The target was a bacterial four helix bundle protein, possibly one domain of a longer chain. Its binding site was a largely helical surface of aliphatic and aromatic side chains, bordered by charged residues.

The target sequence was: MATIEKFEDIKSWQKARDLCKSINTLTNKSEFARDWSLKDQIKRSSGSSMDNIAEGFDRNSTKEFRQYLFISKASTSEVKSQLYRALDQEYITKDEFNKAFVLATDVSKLIGGLLNYLKDKNIRKIN

The starting design was an 89-residue minibinder: DKIRRELRRLARKLLKAYKDGNDDEYEDAGEELAEYILDNTDDGKDKKKVIIAFFDAVNELIEAANDAPDEDEDDLVDAAADKFSEIIN

Predicted starting complex, target first:
Amino acid sequence: MATIEKFEDIKSWQKARDLCKSINTLTNKSEFARDWSLKDQIKRSSGSSMDNIAEGFDRNSTKEFRQYLFISKASTSEVKSQLYRALDQEYITKDEFNKAFVLATDVSKLIGGLLNYLKDKNIRKIN
Amino acid sequence: DKIRRELRRLARKLLKAYKDGNDDEYEDAGEELAEYILDNTDDGKDKKKVIIAFFDAVNELIEAANDAPDEDEDDLVDAAADKFSEIIN
């Protein structure tokens, strides 16, 4: 489908949702779940990745959308850092780390690519 | 038509730059295609939605190229041009 009508249509949002599902699974492992501080931090960061894309989409201006996408991208980077913290504590295996880290990297790349096309140059030319 | 012919040309340029691994040419081709789509989109359309749809269609083209490396480039380009035409219309 070539049109975007709702935030669920956005590929970066869909990938961020996949990341959230992966994080939720990992944080339910018994040792990870007992570290409530790191569990809370990584769930907040992955949720922020996903939710800021949706909220930015509903804003009136593309400039506001870009602001939310920057927040989403920053939150995705926090998840990547927190995955290292979970790995170092042996809460997750190297394979589990790699899978979640690839998802986070994909989210970051999709957001970055989208931000590149939402530049003022492209918008001003049409607006 | 003229618009679809240009969309196919720009999509082929983008795909070639991707397959060549030339990041600078890929970015240039992507921006050229985005500008063309925006220039030909009705003024009443939400430009944010147009850009999102464009970027996601580009990612679909690239995914299709990766998934079917033996597929004829003309078929990939035609499919991409169809999606870009839907975005414009």

All structures and outcomes described here were computed predictions, and no affinity was measured.

The binder's third helix supplied most of the starting interface. Its Ile51, Ile52, Phe54 and Phe55 covered a hydrophobic patch that included target Phe57, Phe65, Leu114 and Tyr117, while salt bridges reached target Glu5, Lys11 and Lys125. Each step made one or more mutations in the running best binder and was compared with it.

The first step put methionine in place of Ala34, and the variant probably bound far less strongly. The alanine, on the second helix, had rested against target Tyr117. With methionine, no reliable arrangement of the complex emerged, suggesting that a space suited to a methyl group could not take a long side chain.

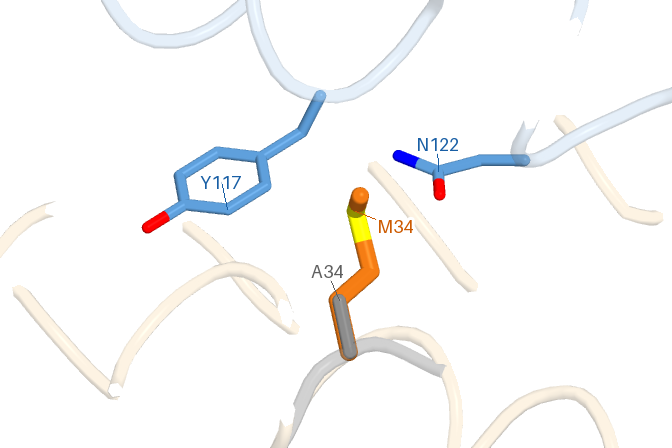
Methionine (orange) in place of binder Ala34 (gray) is laid onto the earlier pose, with target Tyr117 and Asn122 in blue. The close-ups each come from a single predicted structure, whose polar contacts are dashed; a bond that most other predictions lack is treated as absent in the text.

With valine in place of Ile52, the binder's predicted hold on the target was about the same. The shorter side chain still reached target Ile4, Ile10, Phe65 and Leu114 but lost Phe57, while neighboring binder Ala53 picked up target Ile4. Valine apparently preserved enough hydrophobic packing, but the mutation was not retained.

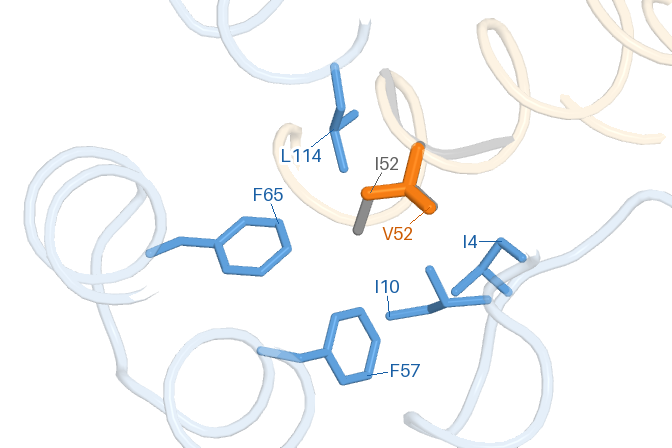
Valine in place of binder Ile52 is shown among target Ile4, Ile10, Phe57, Phe65 and Leu114.

The model indicated that leucine in place of Lys47 greatly weakened the interface. This third-helix lysine had lain against target Ile126, and without it the binder could not be placed with confidence. Leucine could in principle make a similar contact, so the loss may have reflected a need for polarity here.

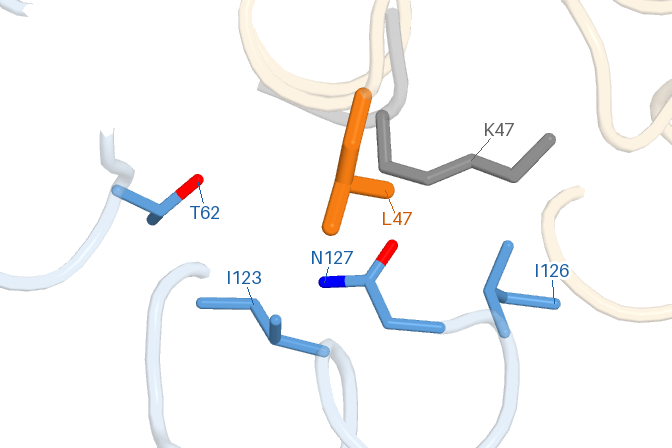
Leucine in place of binder Lys47 is overlaid on the earlier pose near target Thr62, Ile123, Ile126 and Asn127.

Threonine in place of Asp56, phenylalanine in place of Glu60 and arginine in place of Lys83 probably left the binder attached far less tightly. On the third helix, Thr56 still touched target Lys11 but lost the hydrogen bond to its backbone, and Phe60 gave up the salt bridge to the same residue. On the fourth, Arg83 lost only glancing contact with target Met1 and Ala2. Losing the polar bonds was a plausible cause, although no mutation was tested alone.

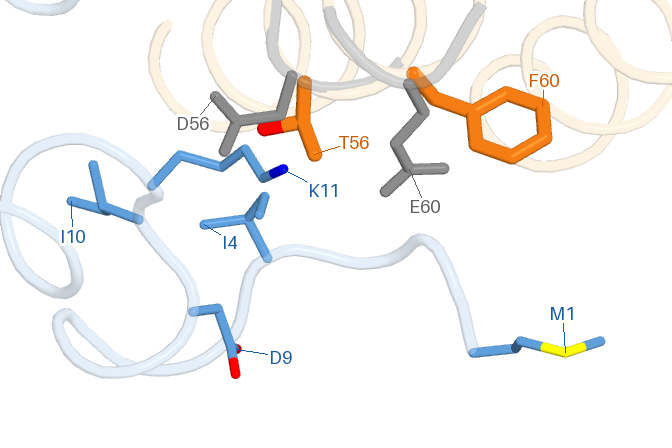
Threonine and phenylalanine in place of binder Asp56 and Glu60 appear with target Asp9, Ile10 and Lys11.

Modeling suggested that methionine in place of Asp39 with threonine in place of Ile87 greatly loosened binding relative to the running best. Binder Asp39 had formed a salt bridge with target Lys125, whereas binder Ile87 had only grazed target Ala2. The variant had no dependable pose, and the lost charge could not be separated from any effect of threonine on the fourth helix.

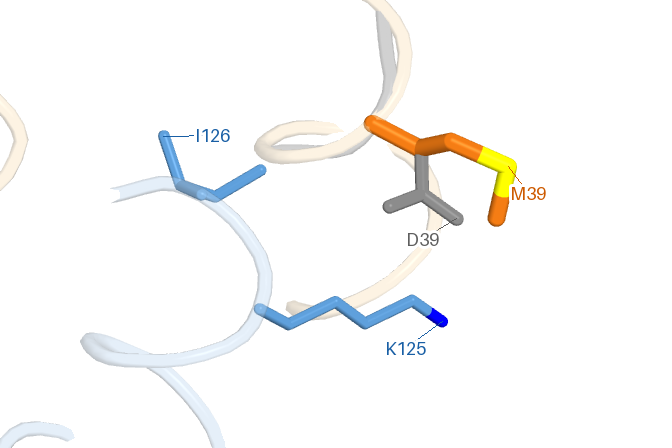
Methionine in place of binder Asp39 is superimposed on the earlier pose beside target Lys125 and Ile126.

The variant with methionine in place of Glu31 probably bound far less strongly. The second-helix glutamate had only brushed target Tyr117, but methionine met target Phe70, Lys73 and Leu115 in a shifted pose. An added hydrophobic side chain may have drawn the binder toward a poorer overall fit.

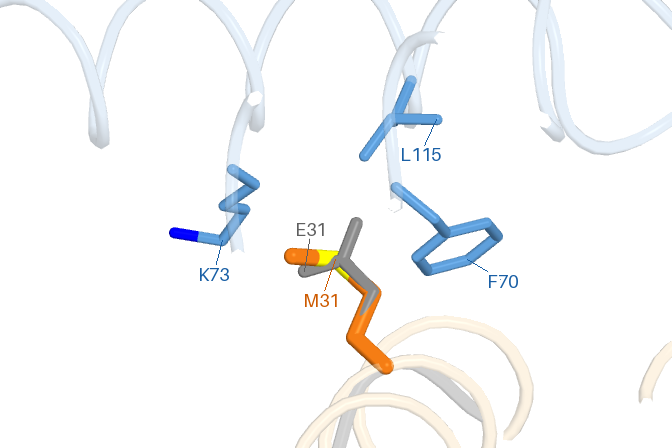
Methionine in place of binder Glu31 is shown with target Phe70, Lys73 and Leu115, the old binder laid onto the new pose.

With isoleucine in place of Phe55, the computed hold loosened sharply. The ring had spanned target Leu110, Gly113, Leu114 and Tyr117, and the variant found no convincing placement. Isoleucine is also hydrophobic, but it branches close to the backbone and may have fitted poorly against this target helix.

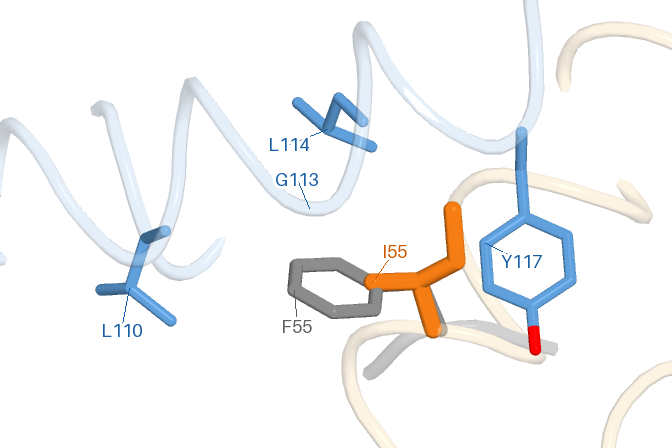
Isoleucine in place of binder Phe55 is shown with target Leu110, Gly113, Leu114 and Tyr117.

According to the model, tyrosine in place of Asp56 severely weakened the interface. The aspartate had hydrogen bonded to the backbone of target Lys11, and with tyrosine the binder's position became uncertain. Together with the earlier threonine variant, this suggested a need for a compact polar group of suitable reach.

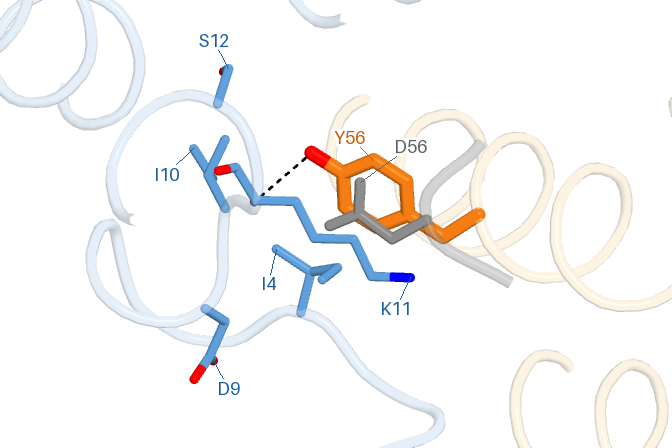
Tyrosine in place of binder Asp56 appears near target Asp9, Ile10, Lys11 and Ser12.

Glutamate in place of Arg8 probably left the binder holding the target more tightly, and the variant became the running best. Neither residue at this first-helix position made steady contact with the target. Elsewhere, binder Lys83 and Glu86 engaged target Ala2, by packing and a backbone hydrogen bond respectively, while binder Lys47 left target Ile126. The charge reversal may have acted indirectly, since no local contact explained the gain.

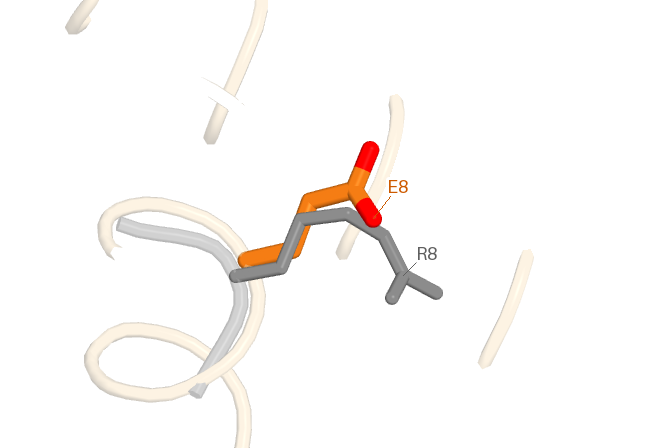
Glutamate in place of binder Arg8 is shown with no target residue close enough to draw.

The modeled complex suggested that isoleucine in place of Lys48 with asparagine in place of Phe55 tightened binding. Binder Lys48 had hydrogen bonded to the backbone of target Phe57 and Arg59, whereas isoleucine nestled against target Ser61, Thr62 and Phe65. Binder Asn55 kept contact with target Gly113, Leu114 and Tyr117 and added a hydrogen bond to the Leu110 backbone, which may have compensated for the missing ring. Binder Glu27 and Glu31 also gained salt bridges to target Lys119, while binder Glu60 lost its bridge to target Lys11. Both mutations were carried forward, though neither could be credited alone.

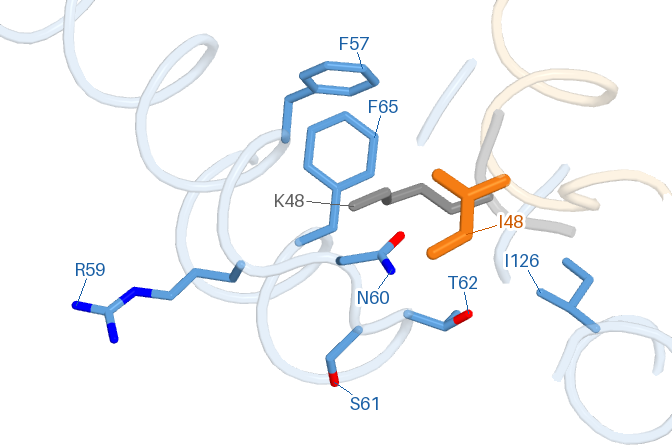
Isoleucine in place of binder Lys48 is shown near target Phe57, Arg59, Ser61, Thr62 and Phe65.

The variant with aspartate in place of Glu35, leucine in place of Lys49 and valine in place of Asn59 probably bound far less strongly. Binder residue 35, on the second helix, switched its salt bridge from target Lys125 to Lys121. On the third helix, Leu49 kept its packing against target Ile4 and Phe57 but could not pair with Glu5, and Val59 retained target Leu110 but lost Lys11. Removing polar groups beside these target charges may have been costly.

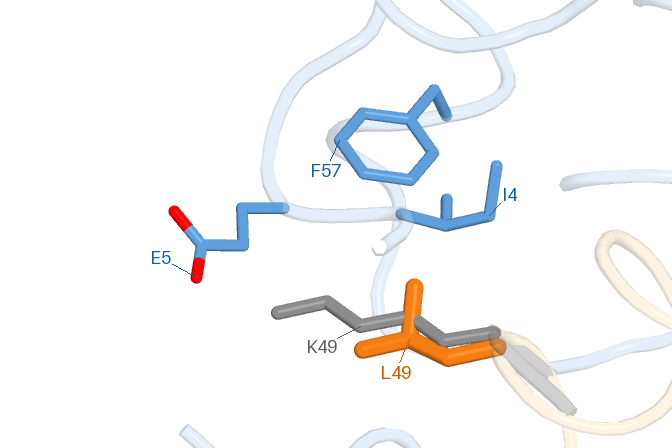
Leucine in place of binder Lys49 appears with target Ile4, Glu5 and Phe57.

With arginine in place of Lys16, the predicted hold was essentially unchanged, and the running best stood. This first-helix position had no lasting target contact before or after, and the mutation preserved its positive charge.

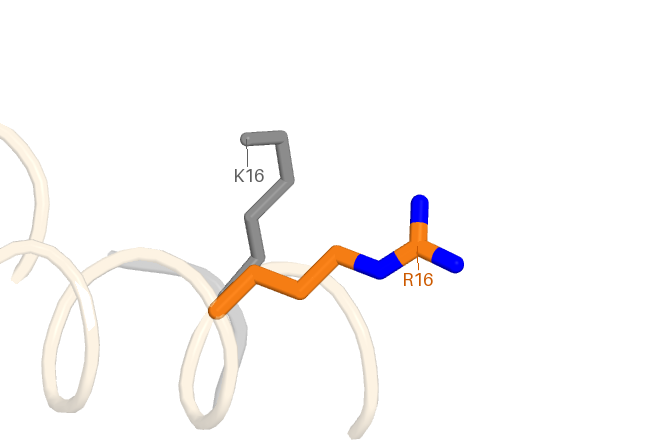
Arginine in place of binder Lys16 is shown without target residues, none being near enough to draw.

The model indicated that proline in place of Asp42, glutamate in place of Lys47 and asparagine in place of Asp56 left the interface about as strong. Binder position 42, in a loop, stayed clear of the target. Binder Glu47 exchanged target Ile126 for Ile123 and Lys125 and bonded to the backbone of target Arg124 and Lys125, while binder Asn56 added a hydrogen bond to the backbone of target Asp9. Losses elsewhere, including the bridge from binder Asp39 to target Lys125, may have offset these gains. The set was not adopted.

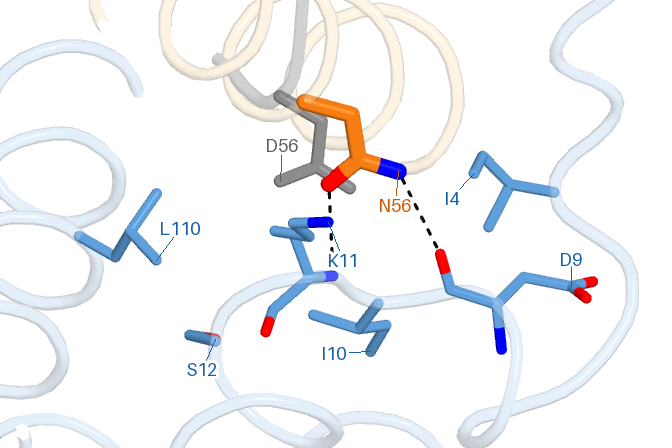
Asparagine in place of binder Asp56 is shown beside target Asp9, Ile10 and Lys11.

Phenylalanine in place of Glu27 with asparagine in place of Asp56 probably left the binder attached less tightly. Binder Asn56 again bonded to the backbone of target Asp9 and Lys11, while second-helix Phe27 traded a salt bridge with target Lys119 for packing against Asn116. Because asparagine had been tolerated in the preceding combination, phenylalanine was the likelier cause, although it was not isolated.

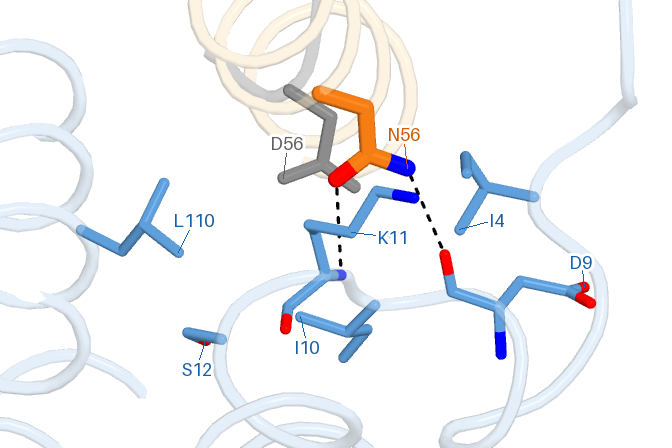
Asparagine in place of binder Asp56 appears with target Ile4, Asp9, Lys11 and Leu110.

The modeled complex suggested that aspartate in place of Glu35, on its own, did not appreciably change binding, and the running best was kept. The shorter acid again paired with target Lys121 instead of Lys125, apparently an even exchange. This pointed to binder Leu49, Val59 or the combination of mutations as the source of the earlier large loss.

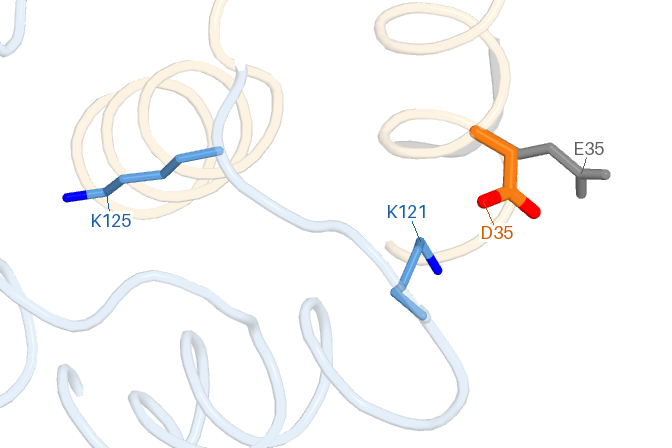
Aspartate in place of binder Glu35 is shown with target Lys121 and Lys125.

The variant with leucine in place of Glu35, histidine in place of Ile48 and proline in place of Glu86 probably bound far less strongly. No trustworthy pose was obtained, so the causes remained uncertain. Leucine removed the charge that had paired with target Lys125, and histidine put a polar ring where isoleucine had met target Ser61, Thr62 and Phe65. Proline may have disturbed the binder's fourth helix, where the glutamate had lightly touched target Ala2.

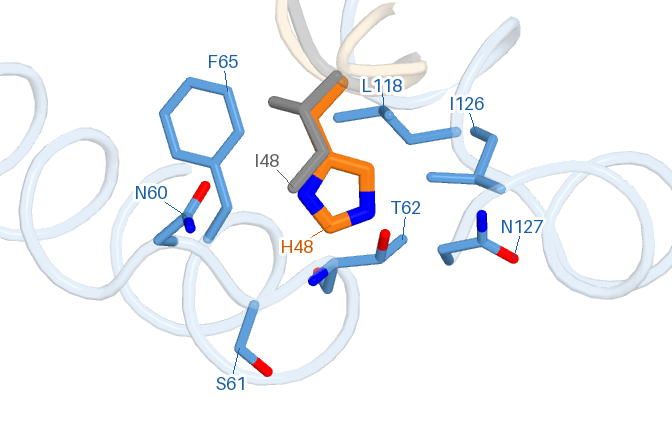
Histidine in place of binder Ile48 is laid onto the earlier pose near target Ser61, Thr62 and Phe65.

With aspartate in place of Glu35, asparagine in place of Asp56 and glycine in place of Asn59, the predicted hold tightened, and all three mutations were kept. Binder Asp35 paired with target Lys121, and binder Asn56 bonded to the backbone of target Asp9 as well as Lys11. Glycine nearly abandoned the contacts that Asn59 had made with target Lys11 and Leu110. Meanwhile, binder Tyr18 gained packing against target Asp106 and Lys109 and a hydrogen bond to the former, although binder Ile48 lost target Ser61 and Phe65, and binder Glu27 lost target Lys119. Removing the side chain at position 59 may have let the binder settle differently, but glycine was never tested alone.

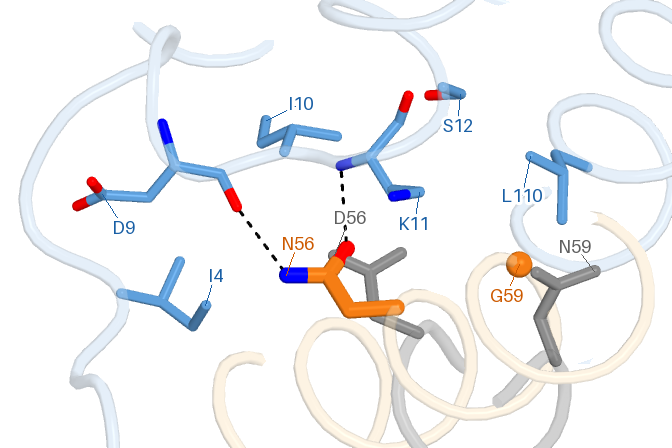
Asparagine and glycine in place of binder Asp56 and Asn59 are shown with target Asp9, Ile10, Lys11 and Leu110.

This variant was the best overall and was predicted to bind far more strongly than the starting design, through a confidently modeled interface. It carried the new residues Glu8, Asp35, Ile48, Asn55, Asn56 and Gly59.

Its sequence was: DKIRRELERLARKLLKAYKDGNDDEYEDAGEELADYILDNTDDGKDKIKVIIAFNNAVGELIEAANDAPDEDEDDLVDAAADKFSEIIN

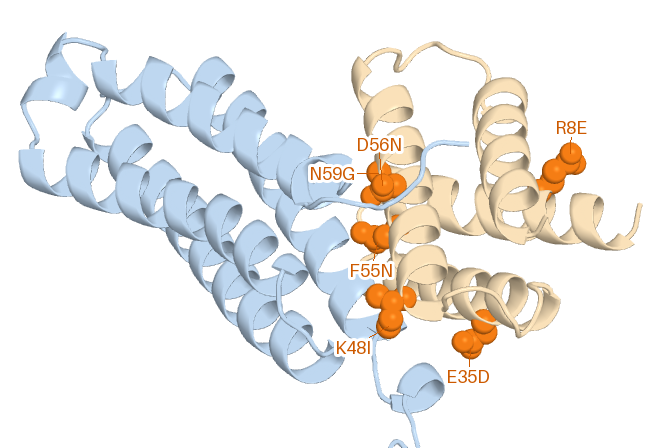
The whole final complex is shown with the target in pale blue, the binder in pale orange and the side chains that differ from the start as orange spheres.

Overall, the predictions favored a binder whose third helix combined hydrophobic packing with short polar side chains. Binder Ile51, Ile52 and Phe54 covered target Ile4, Phe57, Tyr117 and Leu118, with valine tolerated at position 52, and a small residue at binder position 34 sat against target Tyr117. Asparagines at binder positions 55 and 56, able both to donate and to accept hydrogen bonds, engaged the target backbone. Like Ile48 and Gly59, they were favored as parts of combinations, whereas Glu8 helped alone from outside the interface.

Around this center, the favored design matched charges, pairing binder Asp23, Asp35 and Glu63 with target lysines and binder Lys49 with target Glu5, while binder Tyr18 and Asn66 hydrogen bonded to target Asp106. The predictions disfavored bulky side chains at binder positions 34 and 56, isoleucine at 55, and hydrophobic replacements for the charged residues at 31 and 47. Similar replacements at 27, 35, 39, 49 and 60 also fared poorly, although each was tested only alongside other mutations.